Client: The target is a cupin from Streptomycetaceae.

Target sequence: MHVKTATGDELIRKNGCDIRQLYPWDGVVTPPWNSTLCSIRPTESSTPHGHDTDETFIFVSGRGRARVADEERDVVPGDVIYIPHGTDHIVTNVSADEPLTFVSIYWLQPAQ

Starting minibinder: SAAMSEEERRALRRMKRRERRRAREQGDEDGIRFLDAVYDVAVQQMPPEYRNRSFAQLAAVLQYVRAEERARREREGQQ

Modelled complex:
Amino acid sequence: MHVKTATGDELIRKNGCDIRQLYPWDGVVTPPWNSTLCSIRPTESSTPHGHDTDETFIFVSGRGRARVADEERDVVPGDVIYIPHGTDHIVTNVSADEPLTFVSIYWLQPAQ
Amino acid sequence: SAAMSEEERRALRRMKRRERRRAREQGDEDGIRFLDAVYDVAVQQMPPEYRNRSFAQLAAVLQYVRAEERARREREGQQ
Repeated sequence: MHVKTATGDELIRKNGCDIRQLYPWDGVVTPPWNSTLCSIRPTESSTPHGHDTDETFIFVSGRGRARVADEERDVVPGDVIYIPHGTDHIVTNVSADEPLTFVSIYWLQPAQ
Repeated sequence: SAAMSEEERRALRRMKRRERRRAREQGDEDGIRFLDAVYDVAVQQMPPEYRNRSFAQLAAVLQYVRAEERARREREGQQ
């Protein structure tokens, strides 16, 4: 049995978010995609940047607003947004007192 | 590989159905959304080449993140 504990001590600051890498996970069979636990502090936003990866965010707790290219919407727990490679995006935590937490899953296209 | 085929989808569907029933009984509508989200990512968004074992690992990721969120909330409630 391979266990990753639910401690909050391994968050690092990246792209305007506090993150913990979930995959790759040393010593465990790695899927062909990566995944991170992401958290945005109250009132803050992720920083936009270009990716050559496709990404999906699955929102877990809190509330926010996501802009993907020229589309914008509120996001709540259970919502999923898909971000094609090369697409600008910004996620904003609209809460004054709670983190916005989501899982990111991202991958490179096959045969690139 | 054929191993990422119908049996893996059936296993995920069974797990999703069981957990949806539990979530409904507990009034956890967000849990229902999370299970549907994992299914959609694994079946609809990922390239077929990446589906090998993906749904089981995605479900584990979802369970891990929800557990971490619950633990964080309990720590904040105790402080």

Consultant: Every structure and effect on binding here is a computed prediction, not a measurement.

Client: Does A37E+Q45D+Y50L bind better or worse than our reference, the starting binder?

Consultant: Far worse, by prediction. In the reference, binder Q45 hydrogen-bonds to target T56, loop residue Y50 rests against target P32, W107 and P110, and A37 only grazes the surface. The candidate has no reliable placement, so the blame cannot be divided.

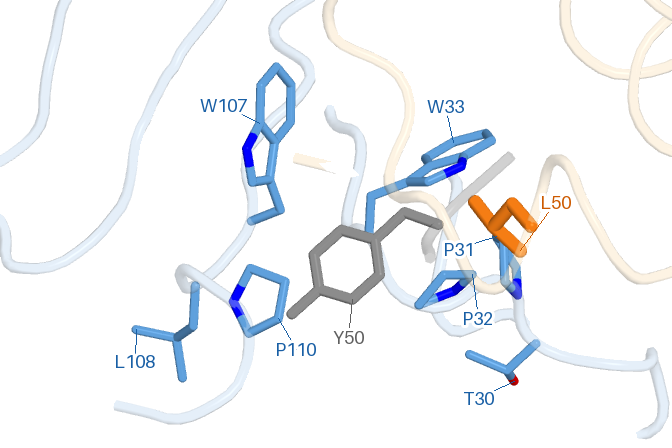
Y50L is overlaid on the earlier pose near target P32, W107 and P110, with the old side chain gray, the new one orange and target residues blue. Here and below, any dashes link polar atoms that lie close in one sampled model; some don't hold up in repeat predictions, and the text doesn't count them.

Client: Is R33Y+Y50W+V61Q tighter or looser than the reference?

Consultant: Looser, as modelled. Binder positions 33 and 50 lose their hydrogen bonds to the target backbone at P77 and L108, respectively. Q61 gains one to target S35 but gives up valine's packing on W33 and V103. The new bond apparently cannot offset those losses.

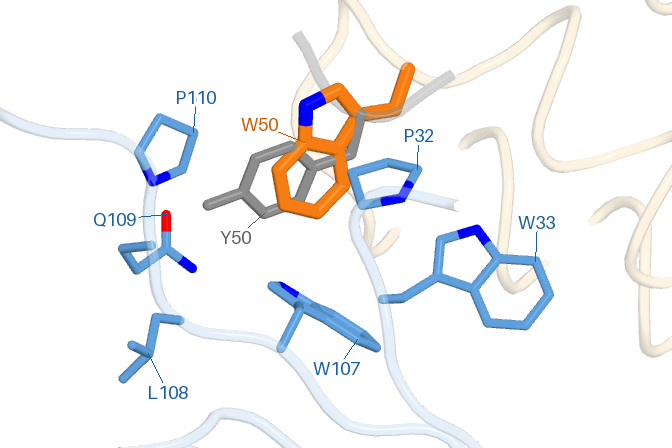
Y50W is shown with target P32, W107 and L108.

Client: Should we consider Y50S+S54Y+Y64L a downgrade?

Consultant: Yes, a large predicted downgrade, with no dependable pose. It removes two binder tyrosines that both pack and hydrogen-bond, and puts a bulky ring where a small serine meets target W33. Any of these could contribute.

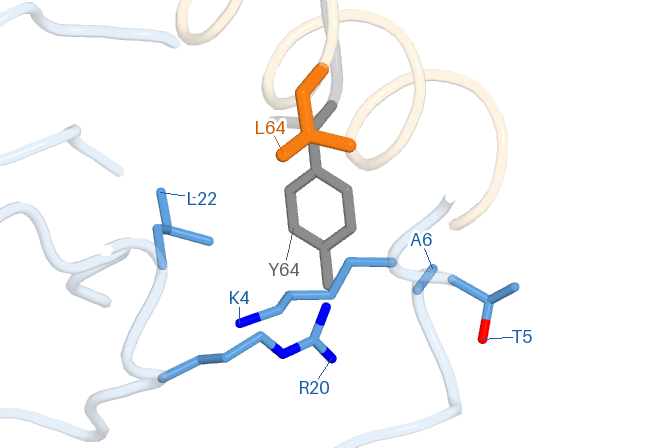
Y64L is shown with target T5, R20 and L22.

Client: Tell me whether Q45M+M46Y+E68N binds better or worse.

Consultant: Much worse in the prediction, and its position is uncertain. Methionine cannot reproduce binder Q45's hydrogen bond to target T56, and asparagine lacks the charge for E68's salt bridge with target R20. Tyrosine may also fit poorly where flexible M46 meets target W33 and W107.

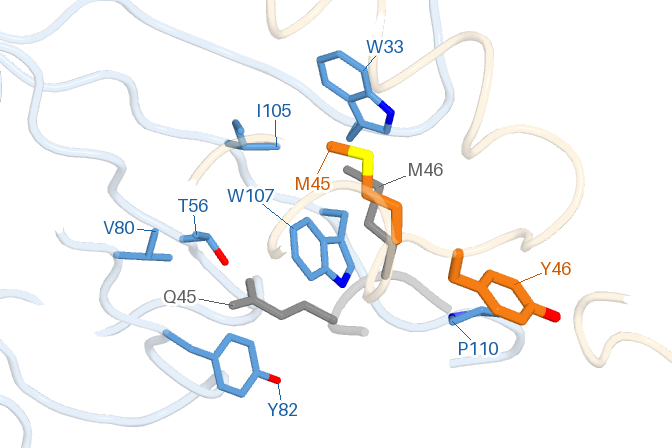
Q45M+M46Y is overlaid on the earlier pose near target W33, T56 and W107.

Client: Is E76R a tighter or a looser binder?

Consultant: It is predicted to be looser. Binder E76, in helix 3, has no steady partner, whereas arginine forms a salt bridge with target E98. Meanwhile, binder R72 loses its packing on target P99, so a new charge pair may come at a neighbour's expense.

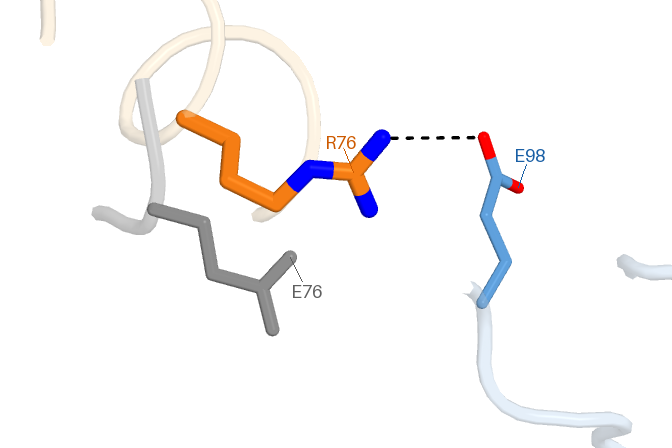
E76R is shown with target E98.

Client: Would Q57E count as a downgrade?

Consultant: No, essentially a lateral move in predicted binding. Glutamate keeps the packing on target W33 but loses P31 and the hydrogen bond to V29's backbone, suggesting those contacts are dispensable. The starting binder remains the reference.

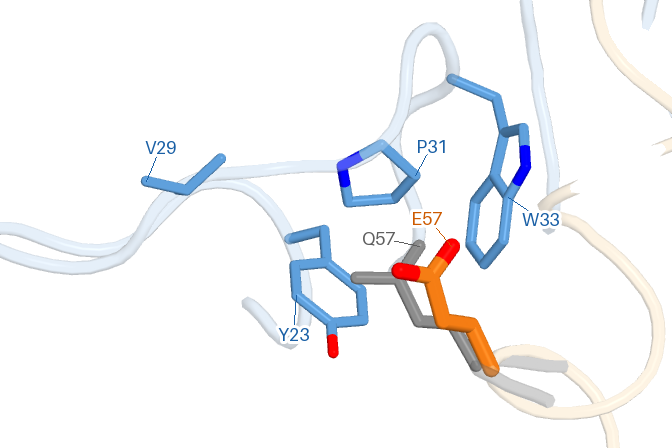
Q57E is shown with target V29, P31 and W33.

Client: Does V41A+M46N+Y50M leave binding better or worse?

Consultant: Far worse, as computed, with no trustworthy pose. Binder V41 normally touches target T56, while M46 and Y50 both lie against target W107. Shrinking the first, making the second polar and removing the third's ring plausibly erodes that packing.

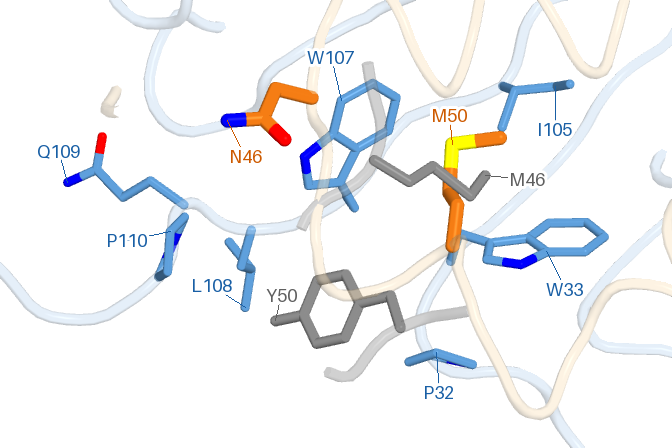
M46N+Y50M is shown with target P32, W33 and W107.

Client: Relative to the reference, is Q45K tighter or looser?

Consultant: Looser, by prediction. Lysine still reaches from helix 2 to target Y82 and W107, but the hydrogen bond to T56 disappears. That suggests glutamine's amide supplies something a long, charged side chain does not.

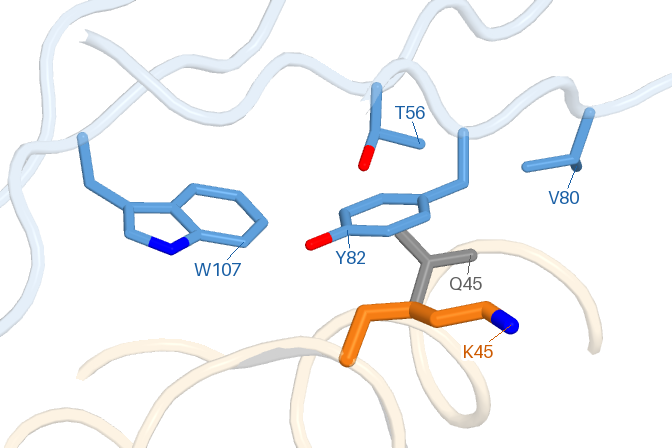
Q45K is shown with target T56, Y82 and W107.

Client: Is M46A+Y64S+R75G a step down?

Consultant: Yes, a steep one in the predictions, leaving no credible placement. Binder M46 and Y64 both lose bulk that lies against the target. R75 merely brushes target A6, though glycine could loosen its helix. Their separate effects are unresolved.

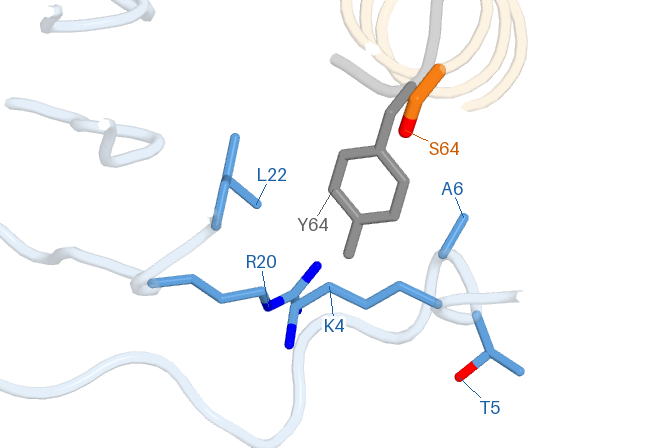
Y64S is overlaid on the earlier pose near target T5, R20 and L22.

Client: Does Y64F alone bind better or worse?

Consultant: Worse, as modelled. Phenylalanine retains the packing on target K4, T5 and L22, but loses the hydrogen bonds to R20 and the backbone of T5. Since only a hydroxyl is removed, those bonds probably matter.

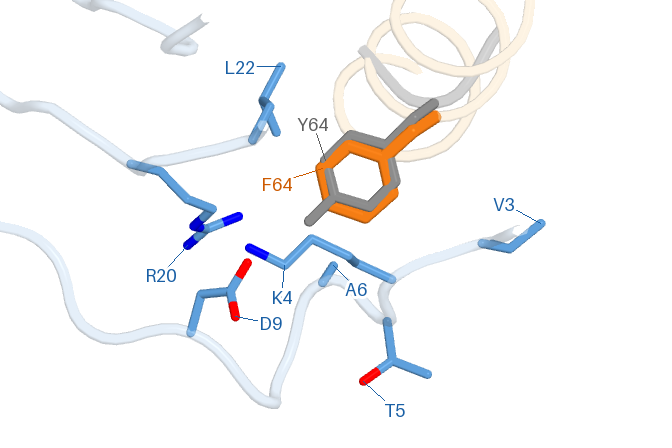
Y64F is shown with target K4, T5, R20 and L22.

Client: Is A37T+V61F+Y64D tighter or looser?

Consultant: It is expected to be far looser, and no clear pose emerges. Aspartate removes binder Y64's ring and reach, while phenylalanine may crowd V61's place against target Y23, W33 and V103. Threonine at 37 also suits a helix less well than alanine.

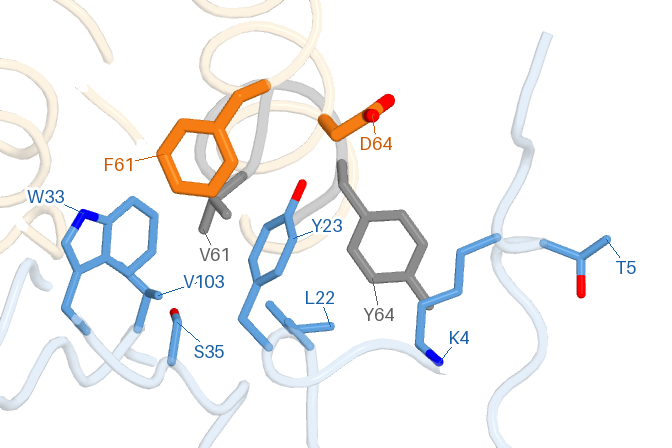
V61F+Y64D is overlaid on the earlier pose near target L22, Y23 and W33.

Client: Should Q26M+Q45V+E68A be considered a downgrade?

Consultant: Yes, a major predicted downgrade, without a reliable pose. Binder Q26, in helix 1, has no steady target contact, so suspicion falls on losing Q45's hydrogen bond to target T56 and E68's salt bridge with target R20.

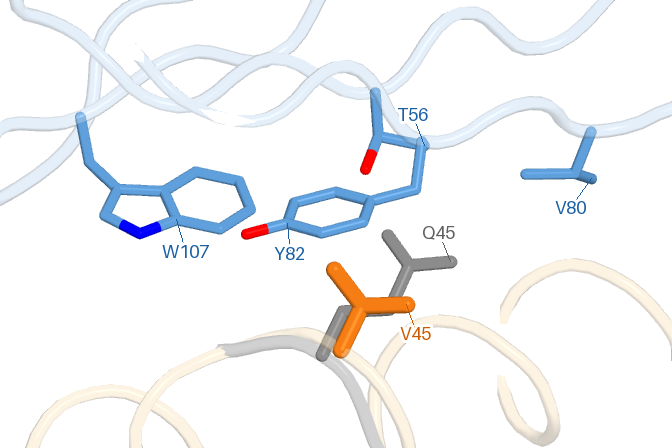
Q45V is shown with target T56, Y82 and W107.

Client: Tell me whether R72Y makes binding better or worse.

Consultant: Worse, by prediction. Binder R72 lies against target P99, and a rigid ring may suit that loop less than a flexible, charged chain. The candidate's placement is too uncertain to confirm this.

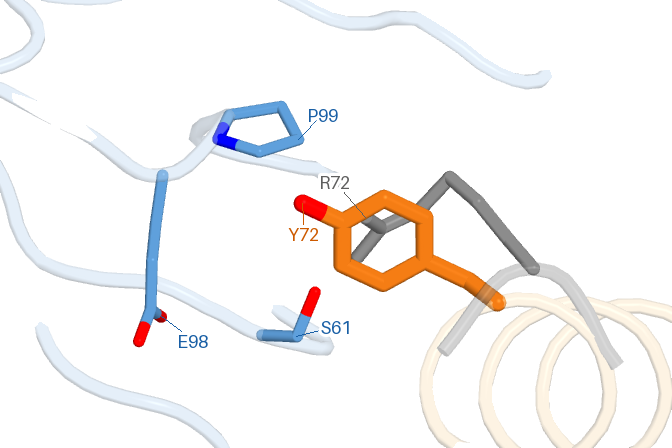
R72Y is shown with target S61, E98 and P99.

Client: Is S54L tighter or looser than the reference?

Consultant: Far tighter, as predicted. Serine in helix 3 hydrogen-bonds to target W33; leucine gives up that bond and packs against both W33 and I105, a nonpolar patch that seems to prefer a hydrophobic partner. The binder also shifts: its F34 leaves target P77 and G78 and gains V103, while its A37 and V38 settle against target G78 and I58, respectively. This candidate becomes the reference.

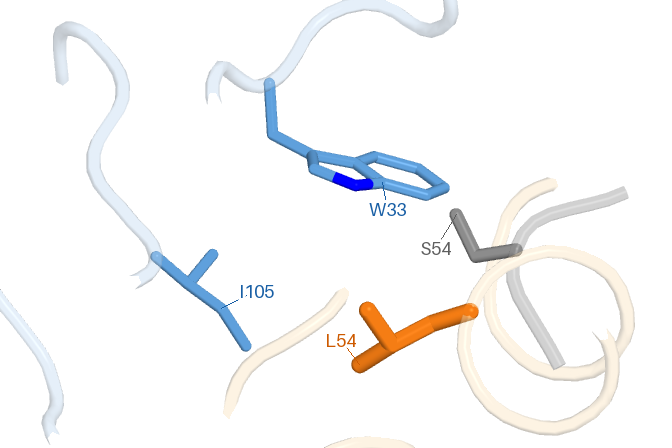
S54L is shown with target W33 and I105, the old binder overlaid on the new pose.

Client: On this reference, is Q57E a downgrade?

Consultant: No, predicted binding is about level. In the shifted pose, binder Q57 touches target Y23 and hydrogen-bonds to S35. Glutamate bonds to Y23 instead, apparently an even trade, so the reference keeps glutamine.

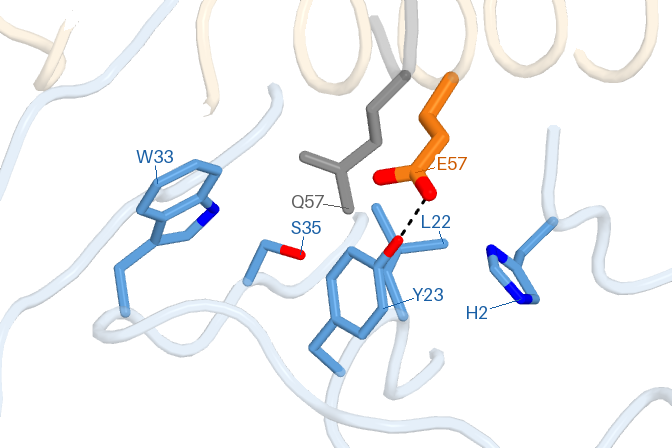
Q57E is shown with target Y23, W33 and S35.

Client: Does M46A+R53L+Q57E bind better or worse?

Consultant: Better, as computed. Binder R53 only skims target T30 and P31, whereas leucine nestles against the rings of Y23 and P31. Binder E57 hydrogen-bonds to target W33 and S35. A46 loses target W33 but keeps W107, which gains packing from binder V41 and a hydrogen bond from Q45. Since Q57E alone is neutral, the gain probably needs at least one of the other replacements. All three join S54L in the reference.

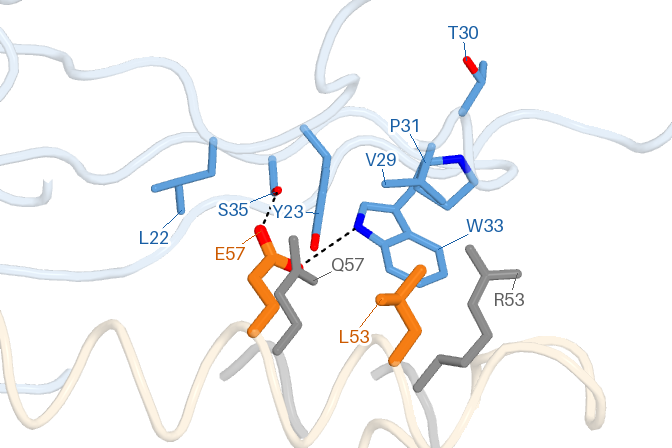
R53L+Q57E is shown with target Y23, P31, W33 and S35.

Client: Is R33F+F34D+E57R tighter or looser?

Consultant: Much looser in the prediction, with no convincing pose. Binder R33 hardly reaches the target, but F34 sits against target I58, F59, V60 and V103, where burying aspartate should be costly. Arginine at 57 also reverses the charge and cannot accept hydrogen bonds as glutamate does.

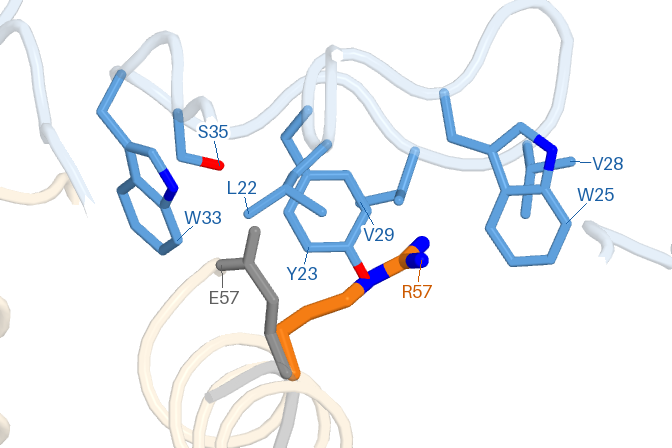
E57R is overlaid on the earlier pose near target Y23, W33 and S35.

Client: Would E57V+R66W+R72S be a downgrade?

Consultant: Yes, a large one by prediction, with the placement unresolved. It removes the side chains behind binder E57's hydrogen bonds, R66's bond to the backbone of target V60, and R72's salt bridge with target E98. The losses may add up, and the reference stands.

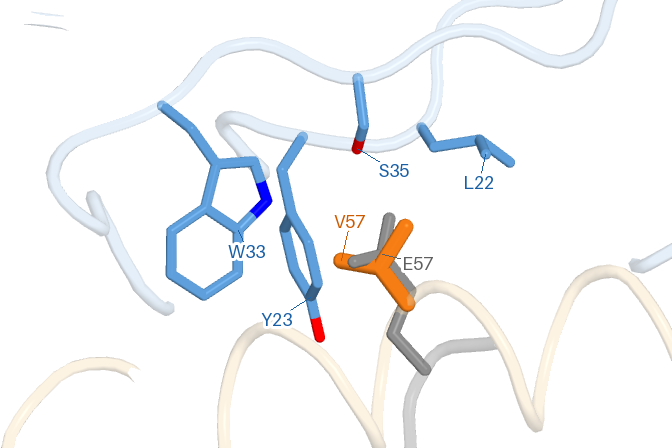
E57V is overlaid on the earlier pose near target Y23, W33 and S35.

Client: Which design is best overall?

Consultant: The one carrying M46A+R53L+S54L+Q57E, which has a confidently modelled interface and is predicted to bind far better than the start.

Its sequence: SAAMSEEERRALRRMKRRERRRAREQGDEDGIRFLDAVYDVAVQQAPPEYRNLLFAELAAVLQYVRAEERARREREGQQ

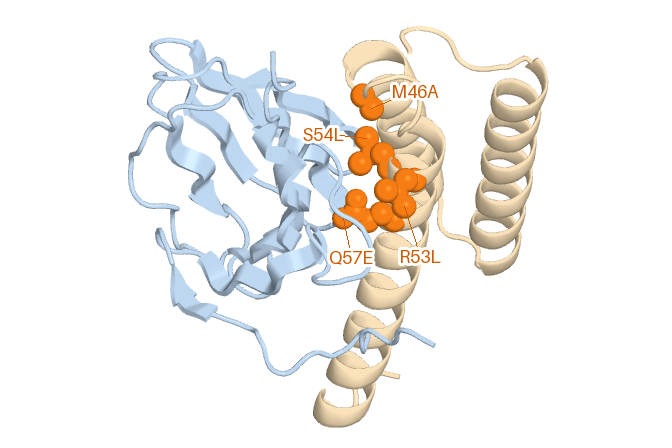
The final complex shows the target in pale blue and the binder in pale orange, with the side chains of M46A+R53L+S54L+Q57E as orange spheres.

Client: What does this target want from a binder?

Consultant: The predictions favor hydrophobic side chains from helices 2 and 3 laid across the target's strands. The clearest case is leucine at binder position 54, against target W33 and I105. Binder F34, V38, V41, L53, L58, V61 and V65 extend that surface, and Y50 covers target P31, P32 and W33, though none is tested alone.

They also favor particular polar partners. Single replacements on the starting design support glutamine at 45, bonded to target T56, tyrosine at 64, bonded to target R20, and arginine at 72, which pairs with target E98 in the final pose. Position 57 accepts glutamine or glutamate, and 46 can be alanine in the right company.

The predictions argue against removing those polar groups or assuming that an extra salt bridge helps. More tentatively, since the evidence comes from combined replacements, they disfavor changing Y50, enlarging V61 or putting a charge in place of F34.